The starting design is a 116-residue nanobody set against a mostly helical face of its target, a DUF1018 domain-containing protein. The structures and every shift in binding described here are computed, and none has been checked by measurement.

Target sequence: MAGVTAEAKARVDALLFEPLAGLSRKRGVSAEAHEKSLARLRGWLSYMSNENLRAMVDLIARHAVKGVWPEEGLIRSWAMTLQCPPPRDCAYARSLIKSAMGRQAMAEGWAVELFQVAKKLGPPPGKYIISRLKQDADSNRHRRRVIRENIEAGRATPDDRRWLEGWHAELAEIEAIQSAVEESEAGNDSDQSGSGRGAAA

Starting nanobody: QVQLQESGGGLVQAGGSLRLSCVASGRLSSNNLMVWFRQAPGKERKFVAAINLYPGYYAESVKGRFTISRDNAKNTVHLQMNSLKPEDTAVYYCHSINIRELVEYWGKGTQVTVSS

Co-folded model of the target and the binder:
């Protein structure tokens, strides 16, 4: 909150608050309390990408019963589900992906789901959460298959394409994190030309 | 398709406690948000609490008194309601939304009545 720049707030204003300017405050909430709530949201939402801020506009507008702003807690729950703070490069999440658990998750096909939850949780997930991640991975594997089929048929929606691209981006980041560990442990400068996909440098 | 079934409602005296449960049938993904709403007679449906994989989010009116939790192995969400007040009297609805696909499901509701 306190570290949010004026530019970051102006971006949220342009992408989210201006399109929603027609919404009114909740009955029984003073104008002052309402403005404080919007000010908190403005700052708190500043971590979100442009694409996700636009998705938030759709969610808020869809759920604005009688043109009234939904409750702040609900809005924050949507934002957290769409995009995990802190950023994807959080030290804990990277450490977990490098661990034996992360290698197991990659081999078994639930590494993306582990990475996503690691950005949200502090301690390593226990058996309960791992069981859920494996179920999610199965569901996402099916979803990827369907989306790929729809792309080949020319029937994929923009949302399907974005979801699939996002999933692949997460997988690529995980692979990059794990490859750095392999290079260090092997003691051999592998000729993997892709070891610095950012090899543009 | 997801179907939601609430249980655990009933009559309780002010200051008492109730625990609501919502069992989801069908497959839910990590993009699904589970939400409790409530609706008092003649009033609009209001947000109570929400949970994904994080600790829950709460309406100000219930913060500190209600706790939402999720048992993903059983596809069940719970709402522990403590220090109940007559103002908490409402039909409580379980709600699921896939945030990316904007697909929403609603339960049929369970009545909670708090007598003074």
């Amino acid at each position: 909150m306190a570290g949010v720049t004026a530019e970051a707030k102006a971006r949220v204003d342009a992408l989210l608050f201006e399109p929603l300017a027609g919404l009114s405050r909740k009955r029984g909430v003073s104008a002052e309390a309402h403005e404080k709530s919007l000010a908190r949201l403005r700052g708190w939402l500043s971590y979100m990408s442009n694409e996700n801020l636009r998705a938030m506009v759709d969610l808020i507008a869809r759920h604005a019963v009688k043109g009234v702003w939904p409750e702040e807690g609900l809005i924050r729950s949507w934002a957290m589900t769409l995009q995990c703070p802190p950023p994807r490069d959080c030290a804990y999440a990277r450490s977990l992906i490098k661990s034996a658990m992360g290698r197991q998750a990659m081999a078994e096909g639930w590494a993306v789901e582990l990475f996503q939850v690691a950005k949200k949780l502090g301690p390593p997930p226990g058996k309960y959460i791992i069981s859920r991640l494996k179920q999610d991975a199965d569901s996402n594997r099916h979803r990827r298959r369907v989306i790929r089929e729809n792309i080949e048929a020319g029937r994929a929606t923009p949302d399907d394409r974005r979801w699939l691209e996002g999933w692949h981006a997460e997988l690529a980041e995980i692979e990059a994190i794990q490859s750095a560990v392999e290079e260090s442990e092997a003691g051999n400068d592998s000729d993997q030309s892709g070891s610095g996909r950012g090899a543009a440098a | 398709q997801v179907q939601l079934q609430e249980s655990g409602g009933g009559l309780v005296q002010a200051g008492g406690s109730l625990r609501l449960s919502c069992v989801a049938s069908g497959r839910l993904s990590s993009n699904n948000l589970m939400v409790w709403f409530r609706q008092a007679p003649g009033k609009e449906r209001k947000f109570v609490a929400a949970i994904n994989l994080y600790p829950g989010y709460y309406a100000e009116s219930v913060k500190g008194r209600f706790t939402i939790s999720r048992d993903n192995a059983k596809n069940t969400v719970h709402l522990q309601m403590n220090s109940l007040k007559p103002e908490d009297t409402a039909v409580y609805y379980c709600h699921s939304i896939n945030i990316r696909e904007l697909v929403e499901y609603w339960g049929k509701g369970t009545q909670v009545t708090v007598s003074s």

Numbering runs sequentially along each chain, not by an antibody scheme. In the binder's CDR3, Ile99 rests on a largely nonpolar target patch, while Glu104 forms a salt bridge with target Arg62. CDR2 lies over the target helix bearing Arg76, Ser77 and Met80. Binder Val35, Phe37 and Phe47 gather around target Leu74, and framework Glu44 pairs with target Lys66.

Binder Leu102, in CDR3, touches target Leu59 and makes a backbone hydrogen bond to target Arg62. How does p.Leu102Val alter the way the binder recognises the target?

Result: Predicted recognition worsens, so the starting design stays. The binder shifts, and valine meets only target Arg62, perhaps being too short to reach Leu59.

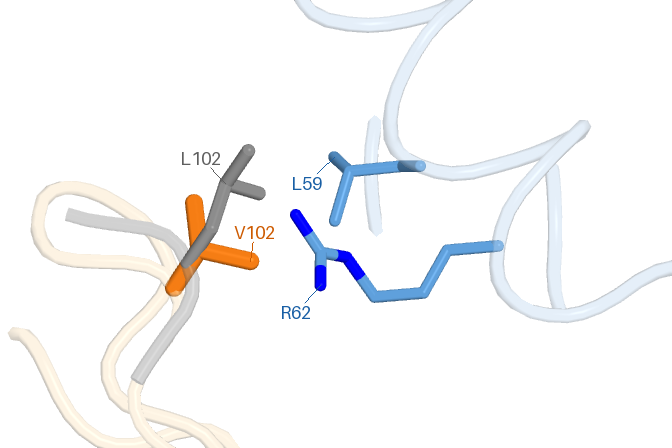
The p.Leu102Val swap beside target Leu59 and Arg62, with the old side chain gray, the new one orange and target residues blue. Here and below, any dashes link polar atoms that lie close in one sampled model; the description keeps to bonds found in a majority of the models.

Binder Leu53, in CDR2, only grazes target Val117 and Leu121. Claim: p.Leu53Trp gives a better predicted binder. Agree or disagree?

Result: Agree, it is predicted to bind better and becomes the best design so far. Tryptophan settles against target Cys84, its large ring probably spanning a gap that leucine leaves open.

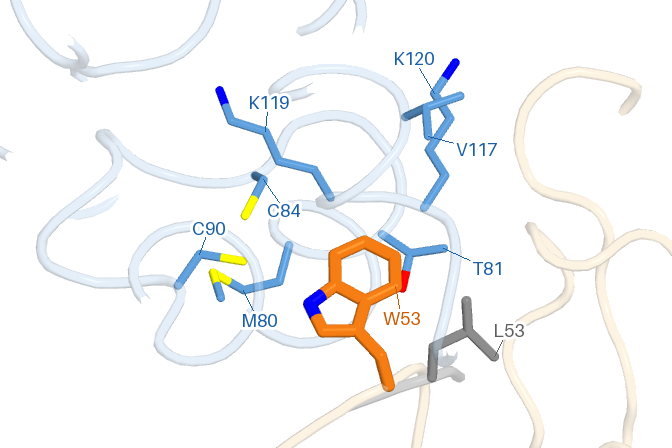
The p.Leu53Trp swap among target residues including Met80, Cys84 and Val117.

Binder Ile99 nestles against target Leu59, Trp78, Thr81 and Leu82. Is the p.Ile99Gln mutant predicted to bind more strongly than the best design so far?

Result: No, it is computed to be far weaker, and isoleucine stays. No reliable placement emerges; a polar amide plausibly suits this greasy patch poorly.

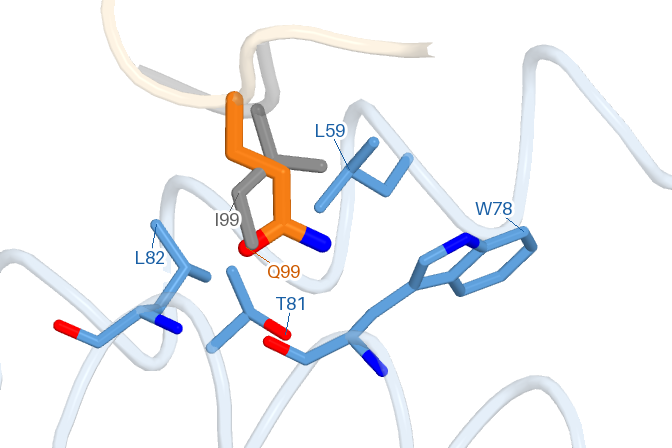
The p.Ile99Gln mutant laid onto the earlier pose, with target Leu59, Trp78, Thr81 and Leu82.

Assume p.Ile99Trp is introduced at the same patch. Is binding predicted to drop?

Result: Yes, it is predicted to drop sharply, and the swap is discarded. The mutant cannot be placed with confidence. Tryptophan is hydrophobic, so bulk is the likelier problem.

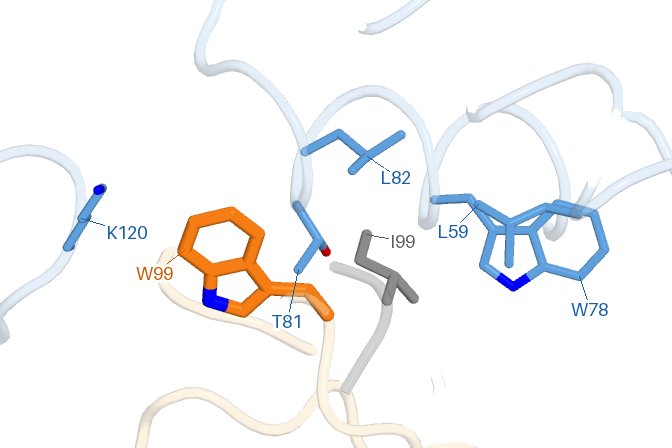
The p.Ile99Trp mutant laid onto the earlier pose, with target Leu59, Trp78, Thr81, Leu82 and Lys120.

Binder Leu33, in CDR1, lies against target Ser77 and Trp78. How does p.Leu33Tyr alter recognition?

Result: Predicted recognition becomes far worse, so leucine remains. There is no trustworthy pose to inspect, but the space beside the helix may be too tight for a ring.

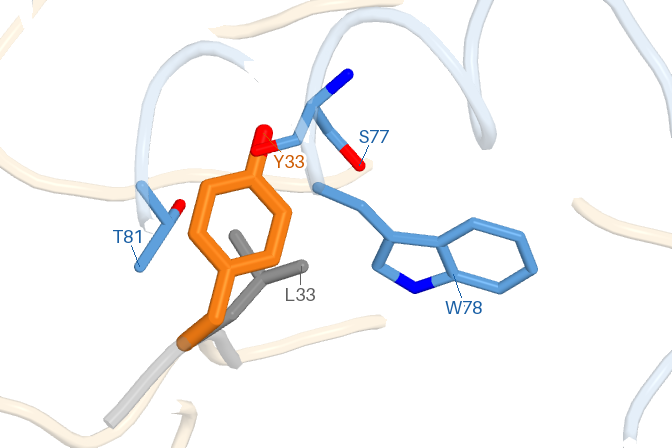
The p.Leu33Tyr mutant laid onto the earlier pose, with target Ser77, Trp78 and Thr81.

In the design carrying Trp53, binder Leu102 touches target Leu59 and Arg62. Claim: in this setting, p.Leu102Val improves predicted binding. Agree or disagree?

Result: Disagree; predicted binding is about equal, and leucine is kept. The binder again moves, leaving valine on target Arg62 alone. The cost of this swap seems to depend on the surrounding design.

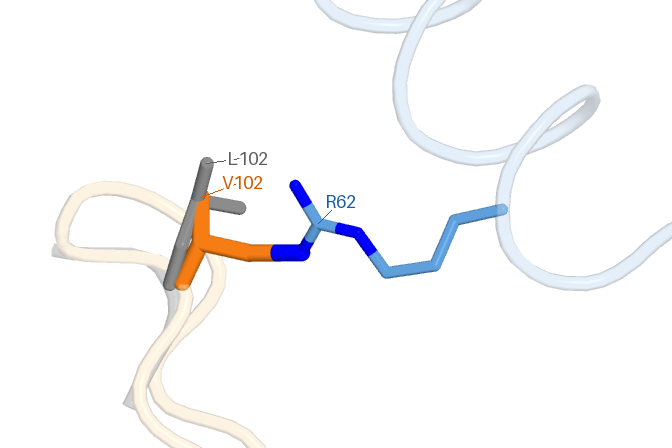
The p.Leu102Val swap beside target Arg62, with the old binder laid onto the new pose.

Binder Tyr57, in CDR2, covers target Arg76, Ser77 and Met80. Is the p.Tyr57Arg mutant expected to be a stronger binder?

Result: No, it is predicted to be weaker and is set aside. Arginine keeps those neighbours but brings a positive charge near target Arg76, which probably repels it. As the pose adjusts, binder Tyr54 gains target Met80, and binder Glu44 stops packing against target Lys66.

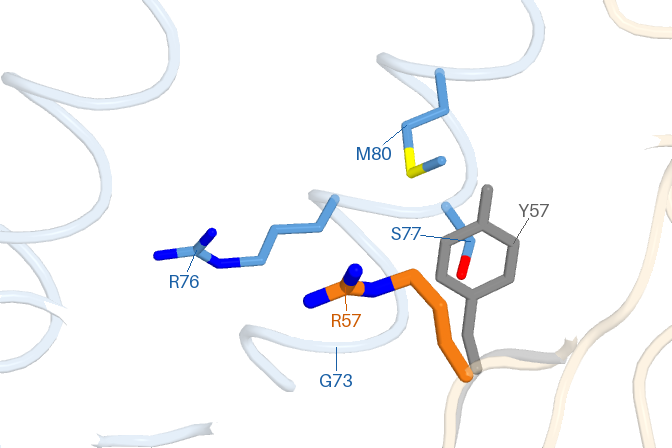
The p.Tyr57Arg swap near target Arg76, Ser77 and Met80, with the old binder laid onto the new pose.

Binder Arg100, in CDR3, leans on target Leu82 and hydrogen-bonds to its backbone. Assume p.Arg100Asn is introduced. Is binding predicted to drop?

Result: Yes, it is predicted to drop, so arginine stays. The binder shifts and asparagine only brushes target Leu82, apparently lacking the reach for that hydrogen bond.

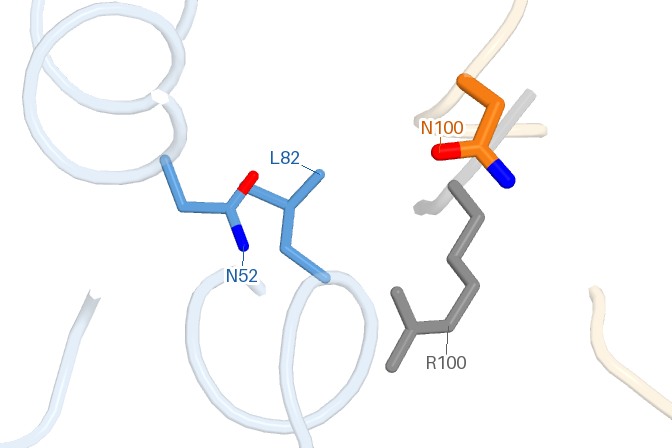
The p.Arg100Asn swap beside target Asn52 and Leu82.

Binder Ile99 still sits on target Leu59, Trp78, Thr81 and Leu82. How does p.Ile99Ser alter recognition?

Result: Modelled recognition worsens, and the swap is dropped. In a shifted pose, serine loses target Trp78 but keeps the others, while binder Asn31 picks up target Pro123. A small polar side chain likely covers the patch less well.

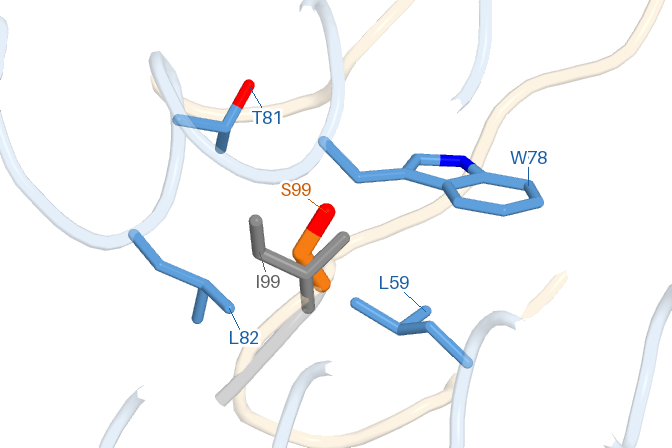
The p.Ile99Ser swap with target Leu59, Trp78, Thr81 and Leu82.

Binder Leu102 rests against target Leu59 and Arg62. Claim: p.Leu102Gln makes a better predicted binder. Agree or disagree?

Result: Disagree; it is computed to be about equal, and the best design so far stands. The binder moves and glutamine finds no lasting contact, suggesting that this side chain contributes little.

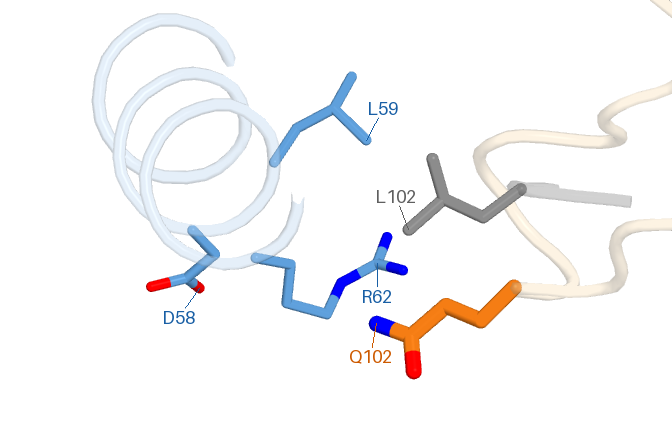
The p.Leu102Gln swap with target Asp58, Leu59 and Arg62.

The p.Ile99Gly swap removes the side chain facing target Leu59, Trp78, Thr81 and Leu82. Is this mutant predicted to be stronger?

Result: No, predicted binding is far weaker, so isoleucine remains. Glycine hardly reaches target Leu59 and Leu82, probably leaving a hollow that a new contact between binder Tyr57 and target Gly73 cannot offset.

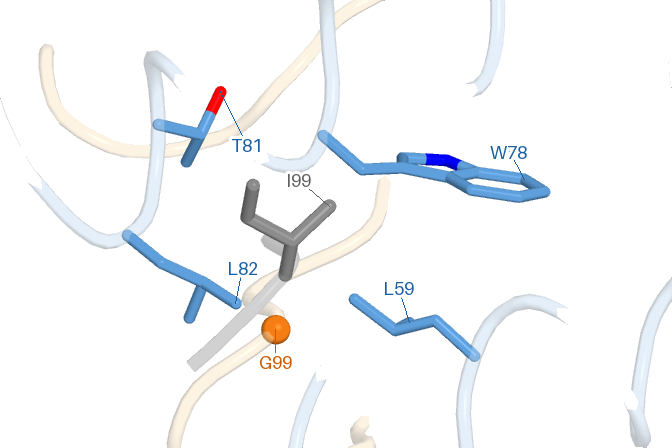
The p.Ile99Gly swap with target Leu59, Trp78, Thr81 and Leu82.

Assume p.Ile99Val is introduced against those same target residues. Is binding predicted to drop?

Result: No, it is predicted to rise, and Val99 joins Trp53 in the best design so far. Valine keeps isoleucine's partners, although binder Glu44 loses its packing on target Lys66. The contacts do not explain the gain; a slightly smaller branched side chain may simply fit more easily.

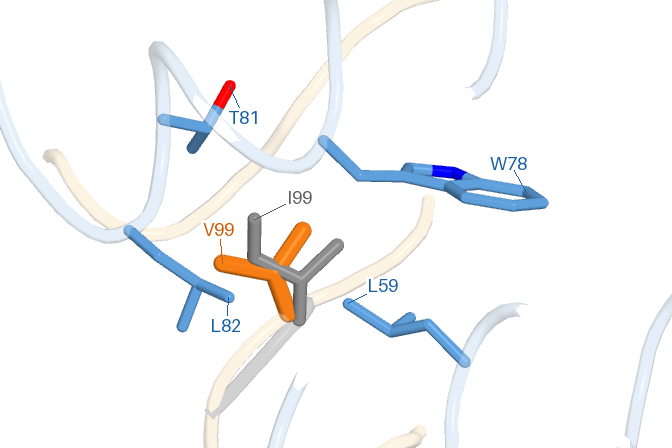
The p.Ile99Val swap with target Leu59, Trp78, Thr81 and Leu82, the old binder laid onto the new pose.

Binder Tyr54, in CDR2, now just skims target Leu121. How does p.Tyr54Phe alter recognition?

Result: Predicted recognition improves, and Phe54 is carried forward. The ring lies against target Ser77, Met80 and Thr81, though binder Asn52 loses its hydrogen bond to that threonine. Without a hydroxyl to keep solvated, the ring can presumably tuck against the helix.

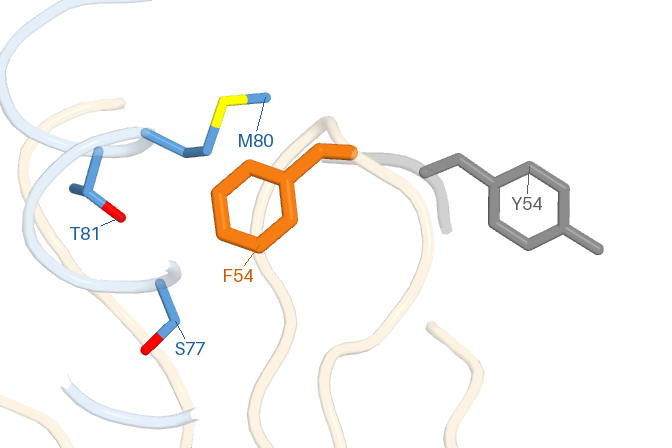
The p.Tyr54Phe swap with target Ser77, Met80 and Thr81, the old binder laid onto the new pose.

Binder Tyr57 now spans target Gly73, Arg76, Ser77 and Met80. Claim: p.Tyr57Ile improves predicted binding. Agree or disagree?

Result: Disagree; the prediction is about equal, and tyrosine stays. Isoleucine keeps all but target Met80, and binder Trp53 loses target Leu121. In possible compensation, binder Phe47 gains a backbone hydrogen bond to target Glu71, and binder Val99 regains a lapsed contact with target Trp78.

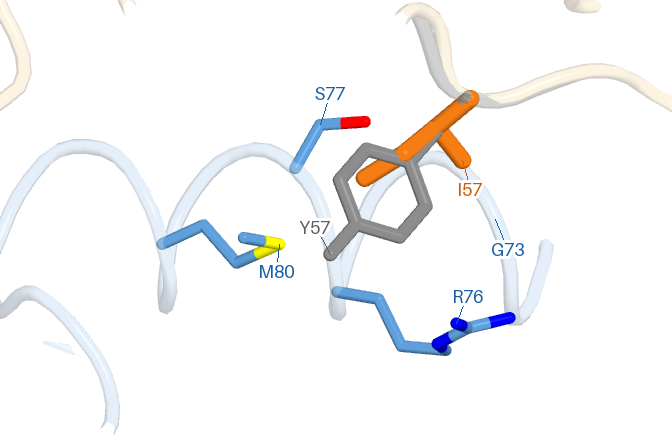
The p.Tyr57Ile swap with target Gly73, Arg76, Ser77 and Met80, the old binder laid onto the new pose.

Binder Arg100 now hydrogen-bonds to target Asn52 as well as the backbone of target Leu82. Is the p.Arg100Tyr mutant expected to bind more strongly?

Result: No, it is modelled as weaker and is not kept. Tyrosine touches target Leu82 and Pro123 but makes neither hydrogen bond, the likely cost. Contacts also rearrange elsewhere, with binder Trp53 trading target Met80 and Leu121 for Thr81 and Tyr92.

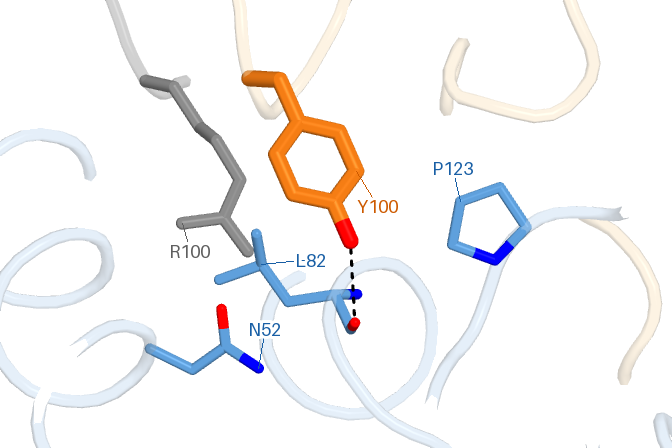
The p.Arg100Tyr swap with target Asn52, Leu82 and Pro123.

Binder Leu102 touches target Leu59 and has its backbone hydrogen bond to target Arg62. Assume p.Leu102Ile is introduced. Is binding predicted to drop?

Result: No, it is predicted to stay level, and leucine is retained. Isoleucine meets target Asp58, Leu59 and Arg62, but binder Glu104 loses its salt bridge to that arginine, so the effects may cancel.

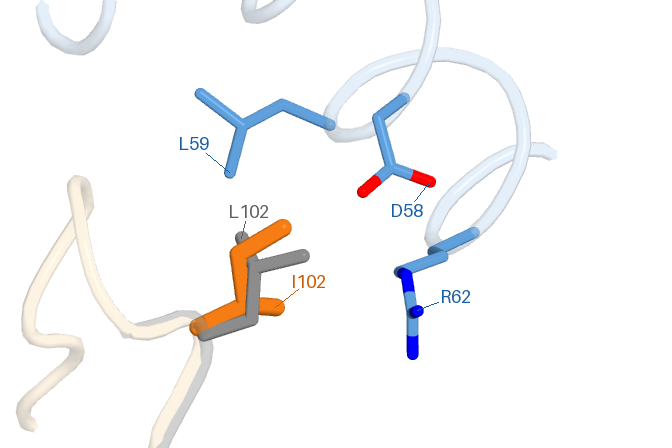
The p.Leu102Ile swap with target Asp58, Leu59 and Arg62, the old binder laid onto the new pose.

Binder Tyr57 still covers target Gly73, Arg76, Ser77 and Met80. How does p.Tyr57Leu alter recognition?

Result: Predicted recognition is essentially unchanged, so tyrosine remains. Leucine holds all but target Gly73, and the changes elsewhere match those of p.Tyr57Ile. An aromatic ring appears optional here.

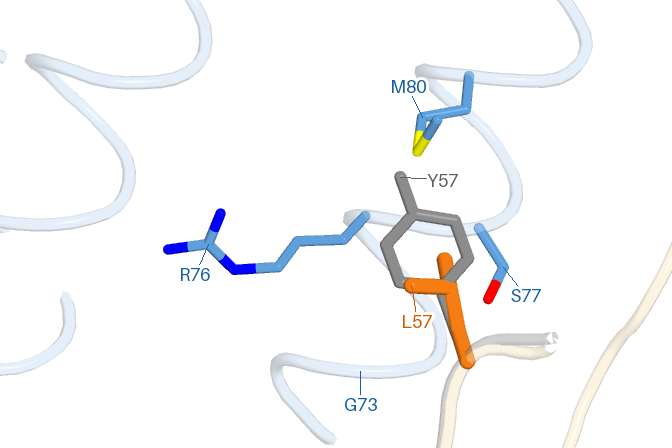
The p.Tyr57Leu swap with target Gly73, Arg76, Ser77 and Met80, the old binder laid onto the new pose.

The best design overall is p.Leu53Trp + p.Tyr54Phe + p.Ile99Val. It is predicted to bind far better than the start, with a confidently modelled interface.

Final nanobody: QVQLQESGGGLVQAGGSLRLSCVASGRLSSNNLMVWFRQAPGKERKFVAAINWFPGYYAESVKGRFTISRDNAKNTVHLQMNSLKPEDTAVYYCHSINVRELVEYWGKGTQVTVSS

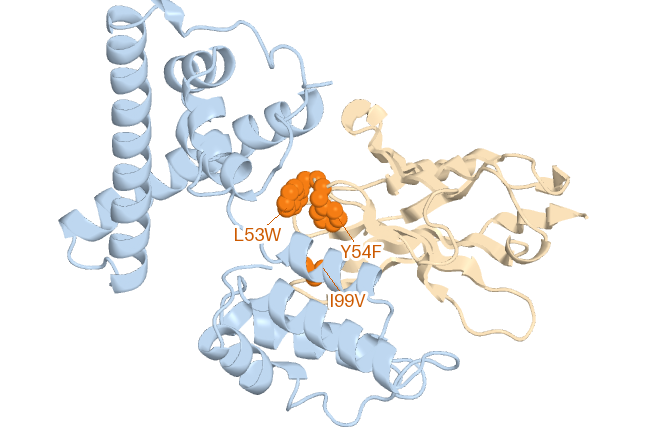
The final complex, with the target pale blue, the binder pale orange and the side chains changed from the start as orange spheres.

What does this target want from a binder? The predictions favor a compact, branched hydrophobic residue at binder position 99, facing target Leu59, Thr81 and Leu82. Valine does best, while polar, bulky or absent side chains do worse. In CDR2 they favor tryptophan at 53 and phenylalanine at 54, spread around target Met80. At binder position 100 they favor arginine, whose length appears to let it hydrogen-bond to target Asn52 and the Leu82 backbone.

Binder position 57 accepts tyrosine, isoleucine or leucine, but the predictions argue against a positive charge there, next to target Arg76, and against tyrosine at binder position 33. Binder position 102 is fairly tolerant, though nothing tried beats leucine. The final model also retains the hydrophobic cluster around target Leu74 and the salt bridges from binder Glu44 and Glu104 to target Lys66 and Arg62, whose worth no swap tests directly.